Minibinder design against a Bacillus selenitireducens ECF sigma factor

The target is the RNA polymerase sigma-24 subunit (ECF subfamily) of Bacillus selenitireducens, or possibly one domain of it.

Target sequence: MDTKTFLSQAIWLDRLIQSKVEQQGRLKELALKVTTTYQDNPVQGGLRENSRMEASLVDLMALGEEINADIDRLIEVKQEIRRAVKTVDNLSYQPVLEMRYLDGRSWDDVAEIMSYDKRTVHRIHGRAIRELENKGVTKCH

Starting binder: DRRRRERRAALRLAEALVDFQSAFLQRRFQGKADSGDFPRLLYEFLNRFAPQFSDDEALAVQRIANRALRALLSR

All structures and binding outcomes here are computed, and none has been measured.

1. F29L is predicted to boost binding greatly and becomes the working design. In the binder's first helix, F29 lies against target I17 and I71, whereas leucine keeps only I71. A smaller, flexible side chain may fit this hydrophobic spot better, though the contacts alone do not explain so large a gain.

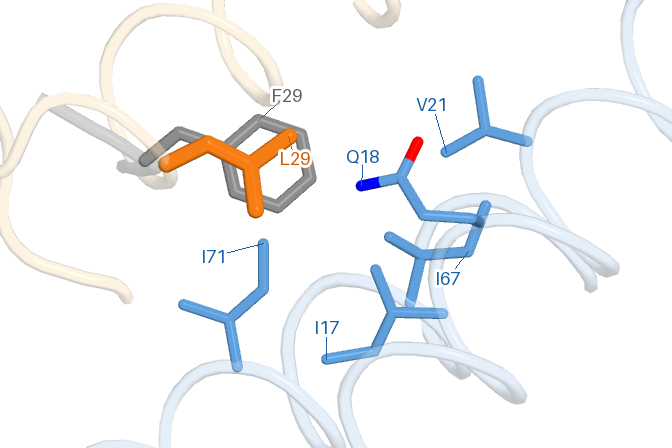
F29L near target I17 and I71, with the old side chain gray, the new one orange and target residues blue. Throughout, dashed lines are the polar contacts of just the one model drawn; the text counts only contacts that most of the models share.

2. With A68N, the modelled interaction gets weaker, and the edit is dropped. Alanine in the binder's third helix just grazes target M61, and asparagine brushes L57, V58 and M61. Its polar amide probably suits these nonpolar neighbors poorly.

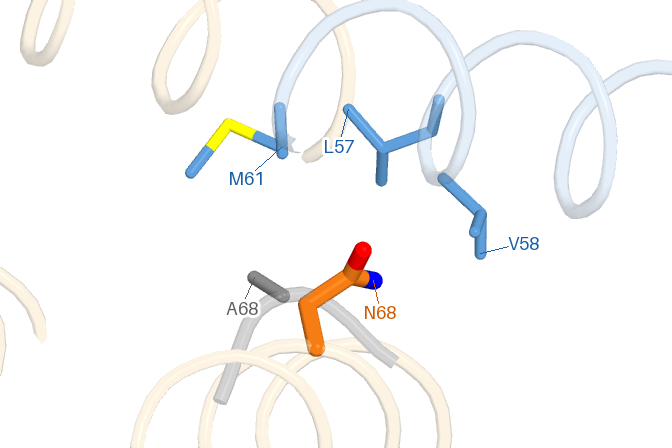
A68N beside target L57, V58 and M61.

3. Q21L is expected to be a weaker binder and is set aside. Glutamine in the first helix rests on target M61 and G64 and hydrogen-bonds to the M61 backbone. Leucine sits against target Q24, L60 and G64 but cannot make that bond, a likely cost. Binder D19 also loses its salt bridge to target K28.

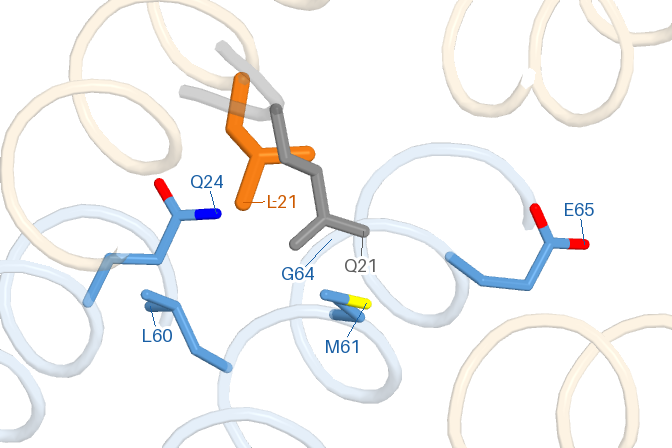
Q21L among target Q24, L60, M61 and G64.

4. S35R is predicted to bind worse, so serine stays. In the second helix, S35 hydrogen-bonds to target D72 and, through its backbone, to N68. Arginine trades these bonds for salt bridges to target E65 and D72 and packing around A69. Despite the matching charge, the compact serine arrangement appears to fit better.

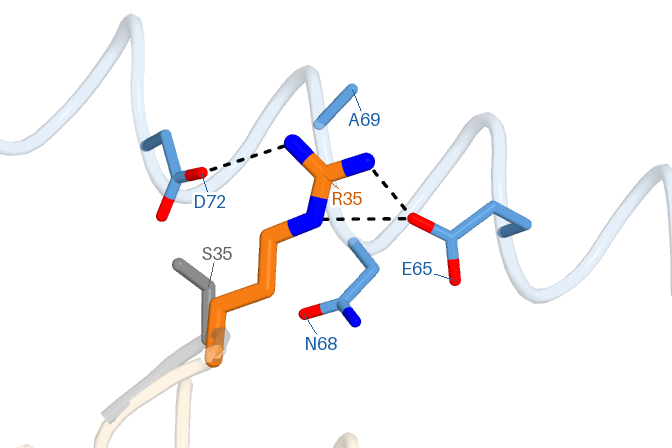
S35R with target E65, N68, A69 and D72.

5. F24S is predicted to destabilize the complex severely and is discarded. The first-helix phenylalanine makes only glancing contact with target N68, yet the serine variant cannot be placed reliably on the target. Interface contacts do not explain this, and the ring may instead support the binder's own fold.

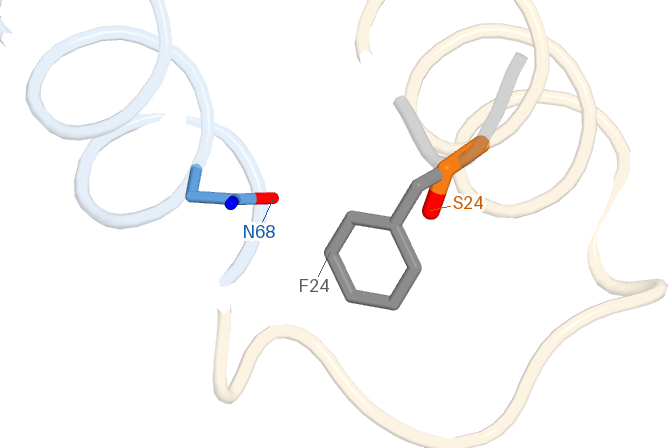
F24S near target N68.

6. Q21V is predicted to diminish binding and is not kept. Valine only skims target Q24 and G64, giving up glutamine's hold on M61. It seems too short to fill the site, and its side chain cannot hydrogen-bond.

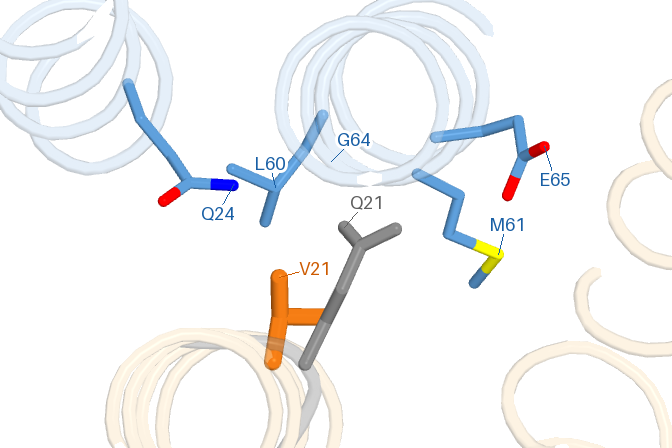
Q21V near target Q24, M61 and G64.

7. For F38H+R75N, the modelled interaction gets weaker, and neither edit is retained. In the second helix, histidine replaces phenylalanine's packing on target M61 with a hydrogen bond to E65. At the binder's tail, asparagine still meets target E65 but lacks arginine's salt bridge. Either change could be responsible.

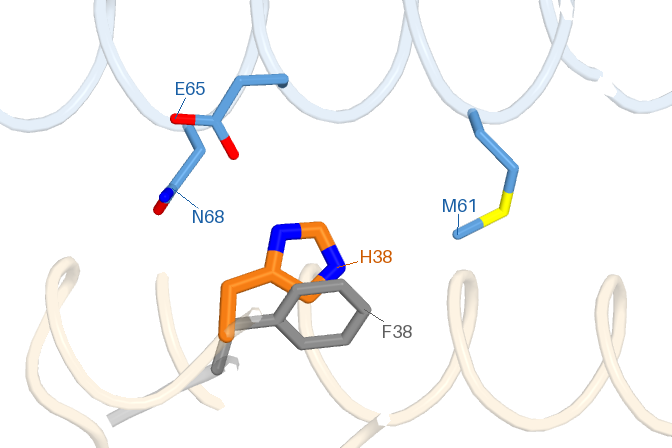
F38H with target M61, E65 and N68.

8. R8N leaves predicted binding about the same, and the working design is unchanged. This first-helix arginine has no consistent partner on the target, and asparagine only brushes target Q39, so the position seems to contribute little.

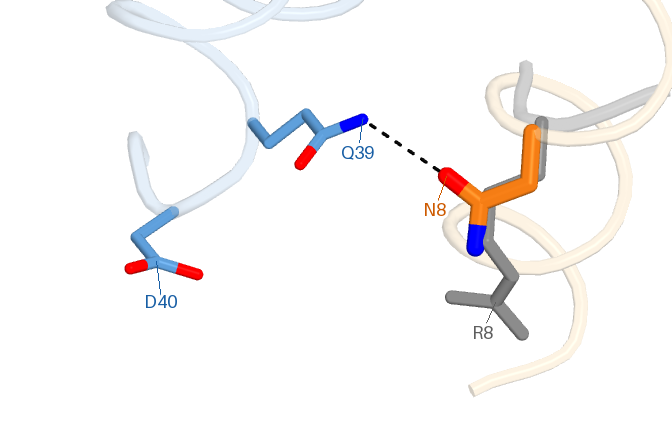
R8N near target Q39 and D40.

9. R4V is expected to bind about as well as the working design and is not adopted. Near the start of the first helix, a salt bridge to target D40 gives way to faint contact with P42. That peripheral charge pair appears dispensable.

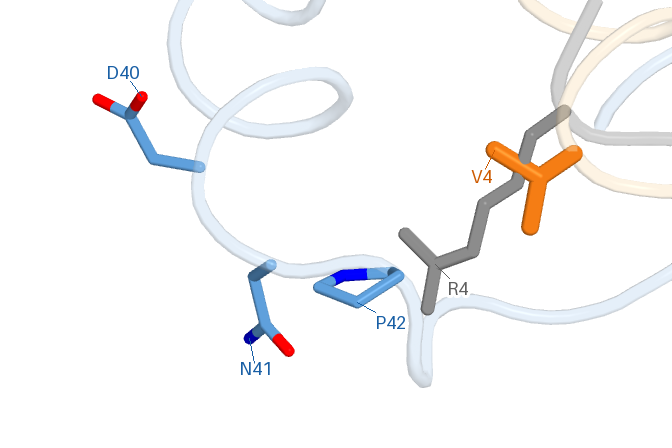
R4V beside target D40, N41 and P42.

10. Q21H+F38D is predicted to bind far worse and is dropped. Both original binder residues lie against target M61, and the variant has no dependable docked model. Histidine may miss glutamine's backbone bond, and aspartate would bring negative charge near target M61 and E65, but the two effects cannot be separated.

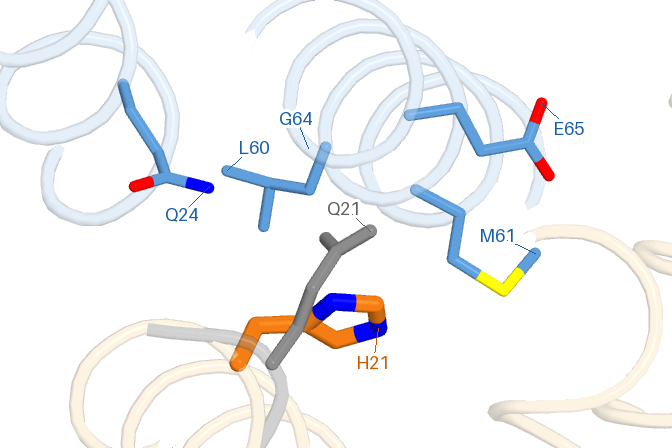
Q21H near target L60, M61, G64 and E65.

11. Q21R is predicted to diminish binding sharply, so glutamine remains. No convincing bound arrangement emerges. Arginine can donate hydrogen bonds, but it is probably too long for the space glutamine occupies against target M61 and G64.

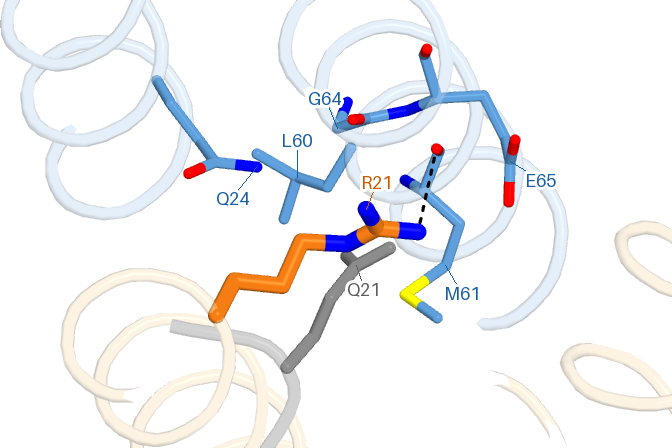
Q21R with target Q24, M61, G64 and E65.

12. L25Q is expected to be a much weaker binder and is discarded. The first-helix leucine nestles against target G64, I67 and N68, while the glutamine variant finds no clear binding position. Glycine leaves a hollow on the target helix that likely needs a nonpolar filling.

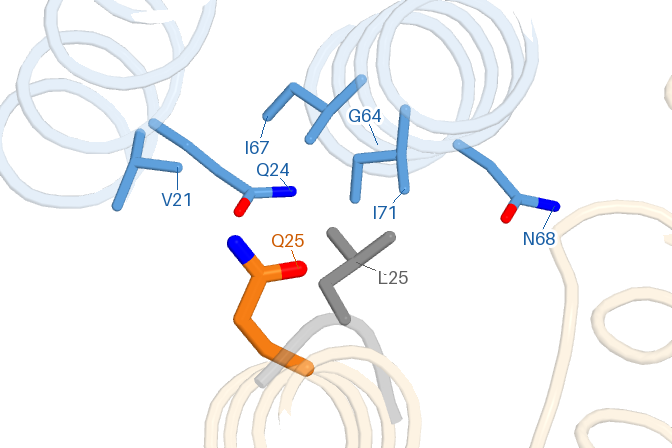
L25Q laid onto the earlier design's pose, near target G64, I67 and N68.

13. I64V+A71V is predicted to stabilize the complex and joins F29L in the working design. Both edits are in the third helix. Binder V64 keeps isoleucine's contact with target E54 but lets go of L57, while V71 extends alanine's contact with target M61 to A62. Binder L17 and V18 also reach target M61, although F38 leaves it and R28 and S35 lose backbone-mediated bonds to target N68. Improved nonpolar packing is a plausible cause, but neither edit is tested alone.

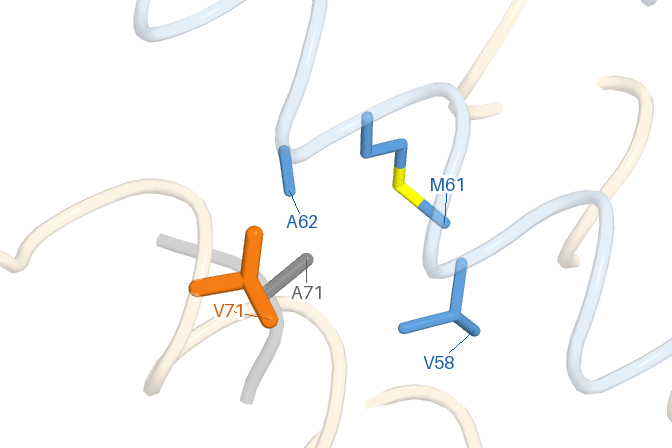
A71V against target V58, M61 and A62.

14. L11S+R28K is predicted to destabilize the complex greatly and is not carried forward. In the first helix, L11 rests on target T35, and R28 hydrogen-bonds to N68, lies against I71 and pairs with D72. The variant yields no trustworthy placement. Serine removes nonpolar bulk and lysine lacks arginine's broad hydrogen-bonding head, so either may matter.

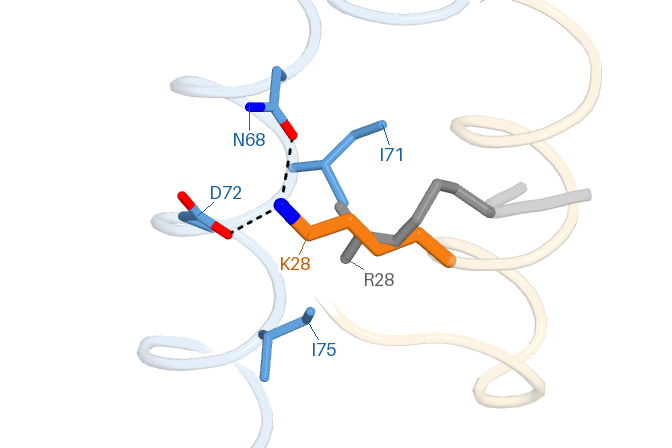
R28K with target N68, I71, D72 and I75.

15. With A14V+R28S, the modelled interaction gets much weaker, and both edits are dropped. Again, the binding position is uncertain. Valine may crowd target L57, which the first-helix alanine touches, while serine has neither the reach nor the charge to pair with target D72. Both variants that replace binder R28 fare badly, but each carries a second edit.

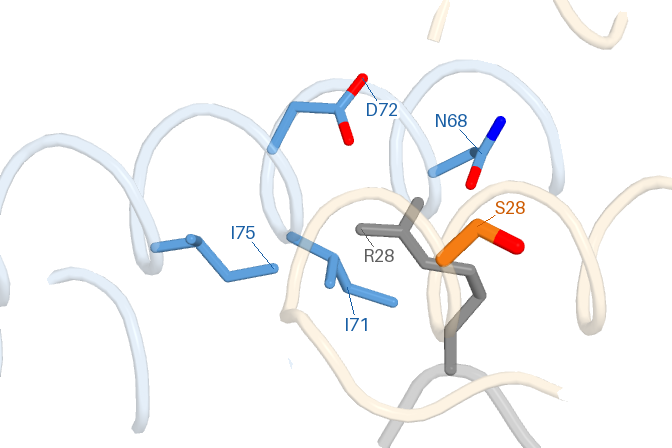
R28S laid onto the earlier design's pose, near target N68, I71 and D72.

16. Q21N is predicted to bind far worse and is set aside. In the working design, glutamine bonds to target E65 as well as the M61 backbone. The shorter asparagine bonds to target Q24 and the L60 backbone instead. The binder shifts and its V71 leaves target M61, suggesting that glutamine's length helps align the partners.

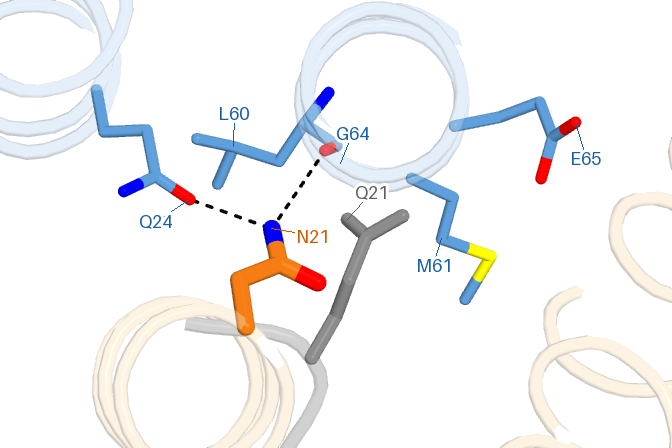
Q21N among target Q24, L60, M61 and E65.

17. L72V is predicted to boost binding and enters the working design. This third-helix residue keeps its contact with target E65 and gives up M61. Binder R28 and S35 regain their backbone-mediated bonds to target N68, and binder L17 moves from target M61 to L57, while V18 loses both. The smaller side chain may let the helices settle more favorably.

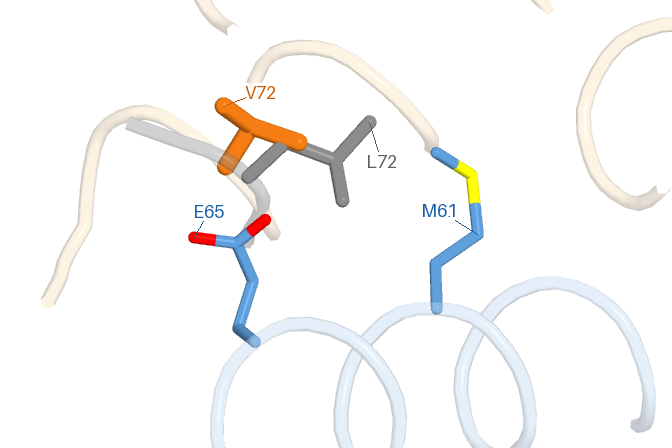
L72V beside target M61 and E65.

18. Q21N, now alongside L72V, is expected to be a weaker binder and is not kept. Asparagine touches target M61 and hydrogen-bonds to Q24, but lacks glutamine's bonds to the M61 backbone and E65. Binder A14, A68 and V72 also lose packing contacts. Keeping the amide is apparently not enough without the reach.

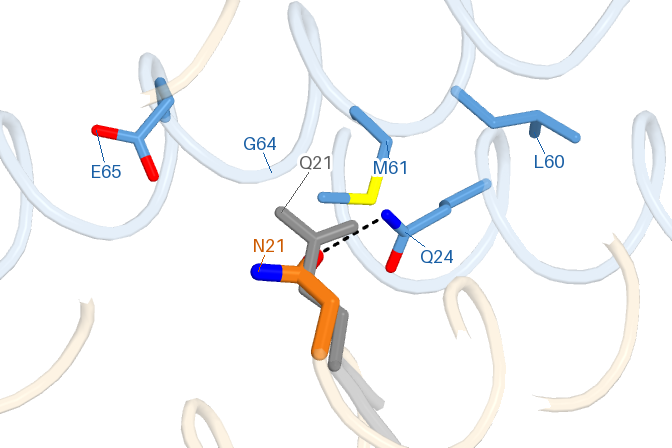
Q21N with target Q24, M61, G64 and E65.

19. V18I makes no appreciable difference to predicted binding, so valine stays. In the first helix, isoleucine retains valine's contacts with target K28 and L60 and adds L57, while binder R75 loses its salt bridge to target E65. The extra bulk seems tolerated without a net benefit.

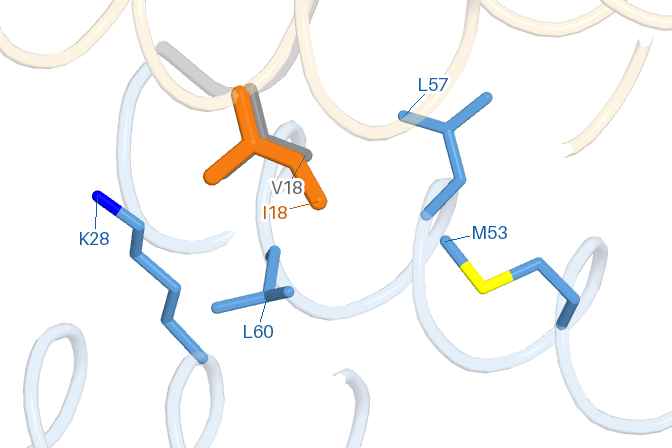
V18I against target K28, L57 and L60.

The best design overall is variant 17, which carries F29L+I64V+A71V+L72V and is predicted to bind far better than the starting binder.

Final binder: DRRRRERRAALRLAEALVDFQSAFLQRRLQGKADSGDFPRLLYEFLNRFAPQFSDDEALAVQRVANRALRVVLSR

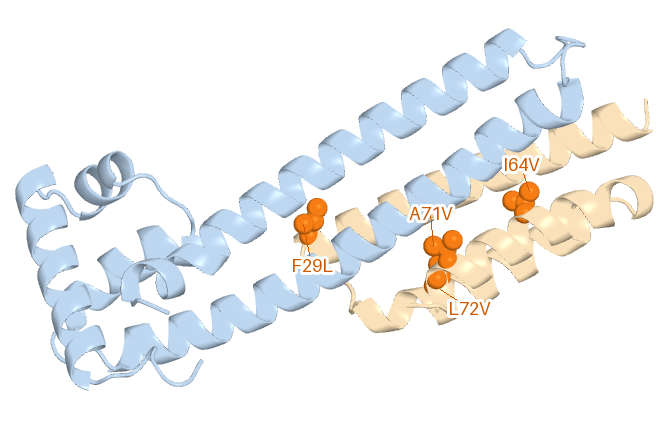
The final complex, with the target pale blue, the binder pale orange and side chains that differ from the start as orange spheres.

The predictions favor a binder that covers the target's helical face from M53 to I71 with modestly sized nonpolar side chains. Leucine suits binder position 25, over target G64 and I67, and position 29, against I71. In the third helix, they favor alanine at 68, valine at 72, and valines at 64 and 71 as a pair. Binder L11, A14, L17, V18 and F38 complete the nonpolar surface.

Among polar contacts, the clearest predicted preference is for glutamine at binder 21, reaching the target's M61 backbone and E65. Serine at 35 and, less certainly, arginine at 28 suit target N68 and D72. Binder D19 pairs with target K28, and R63 and R67 with target E54, though these positions are untested. Binder positions 4 and 8 appear tolerant.

The predictions argue against replacing binder Q21, introducing polar amides at 25 or 68, shrinking F24 to serine, or swapping S35 for arginine to gain salt bridges.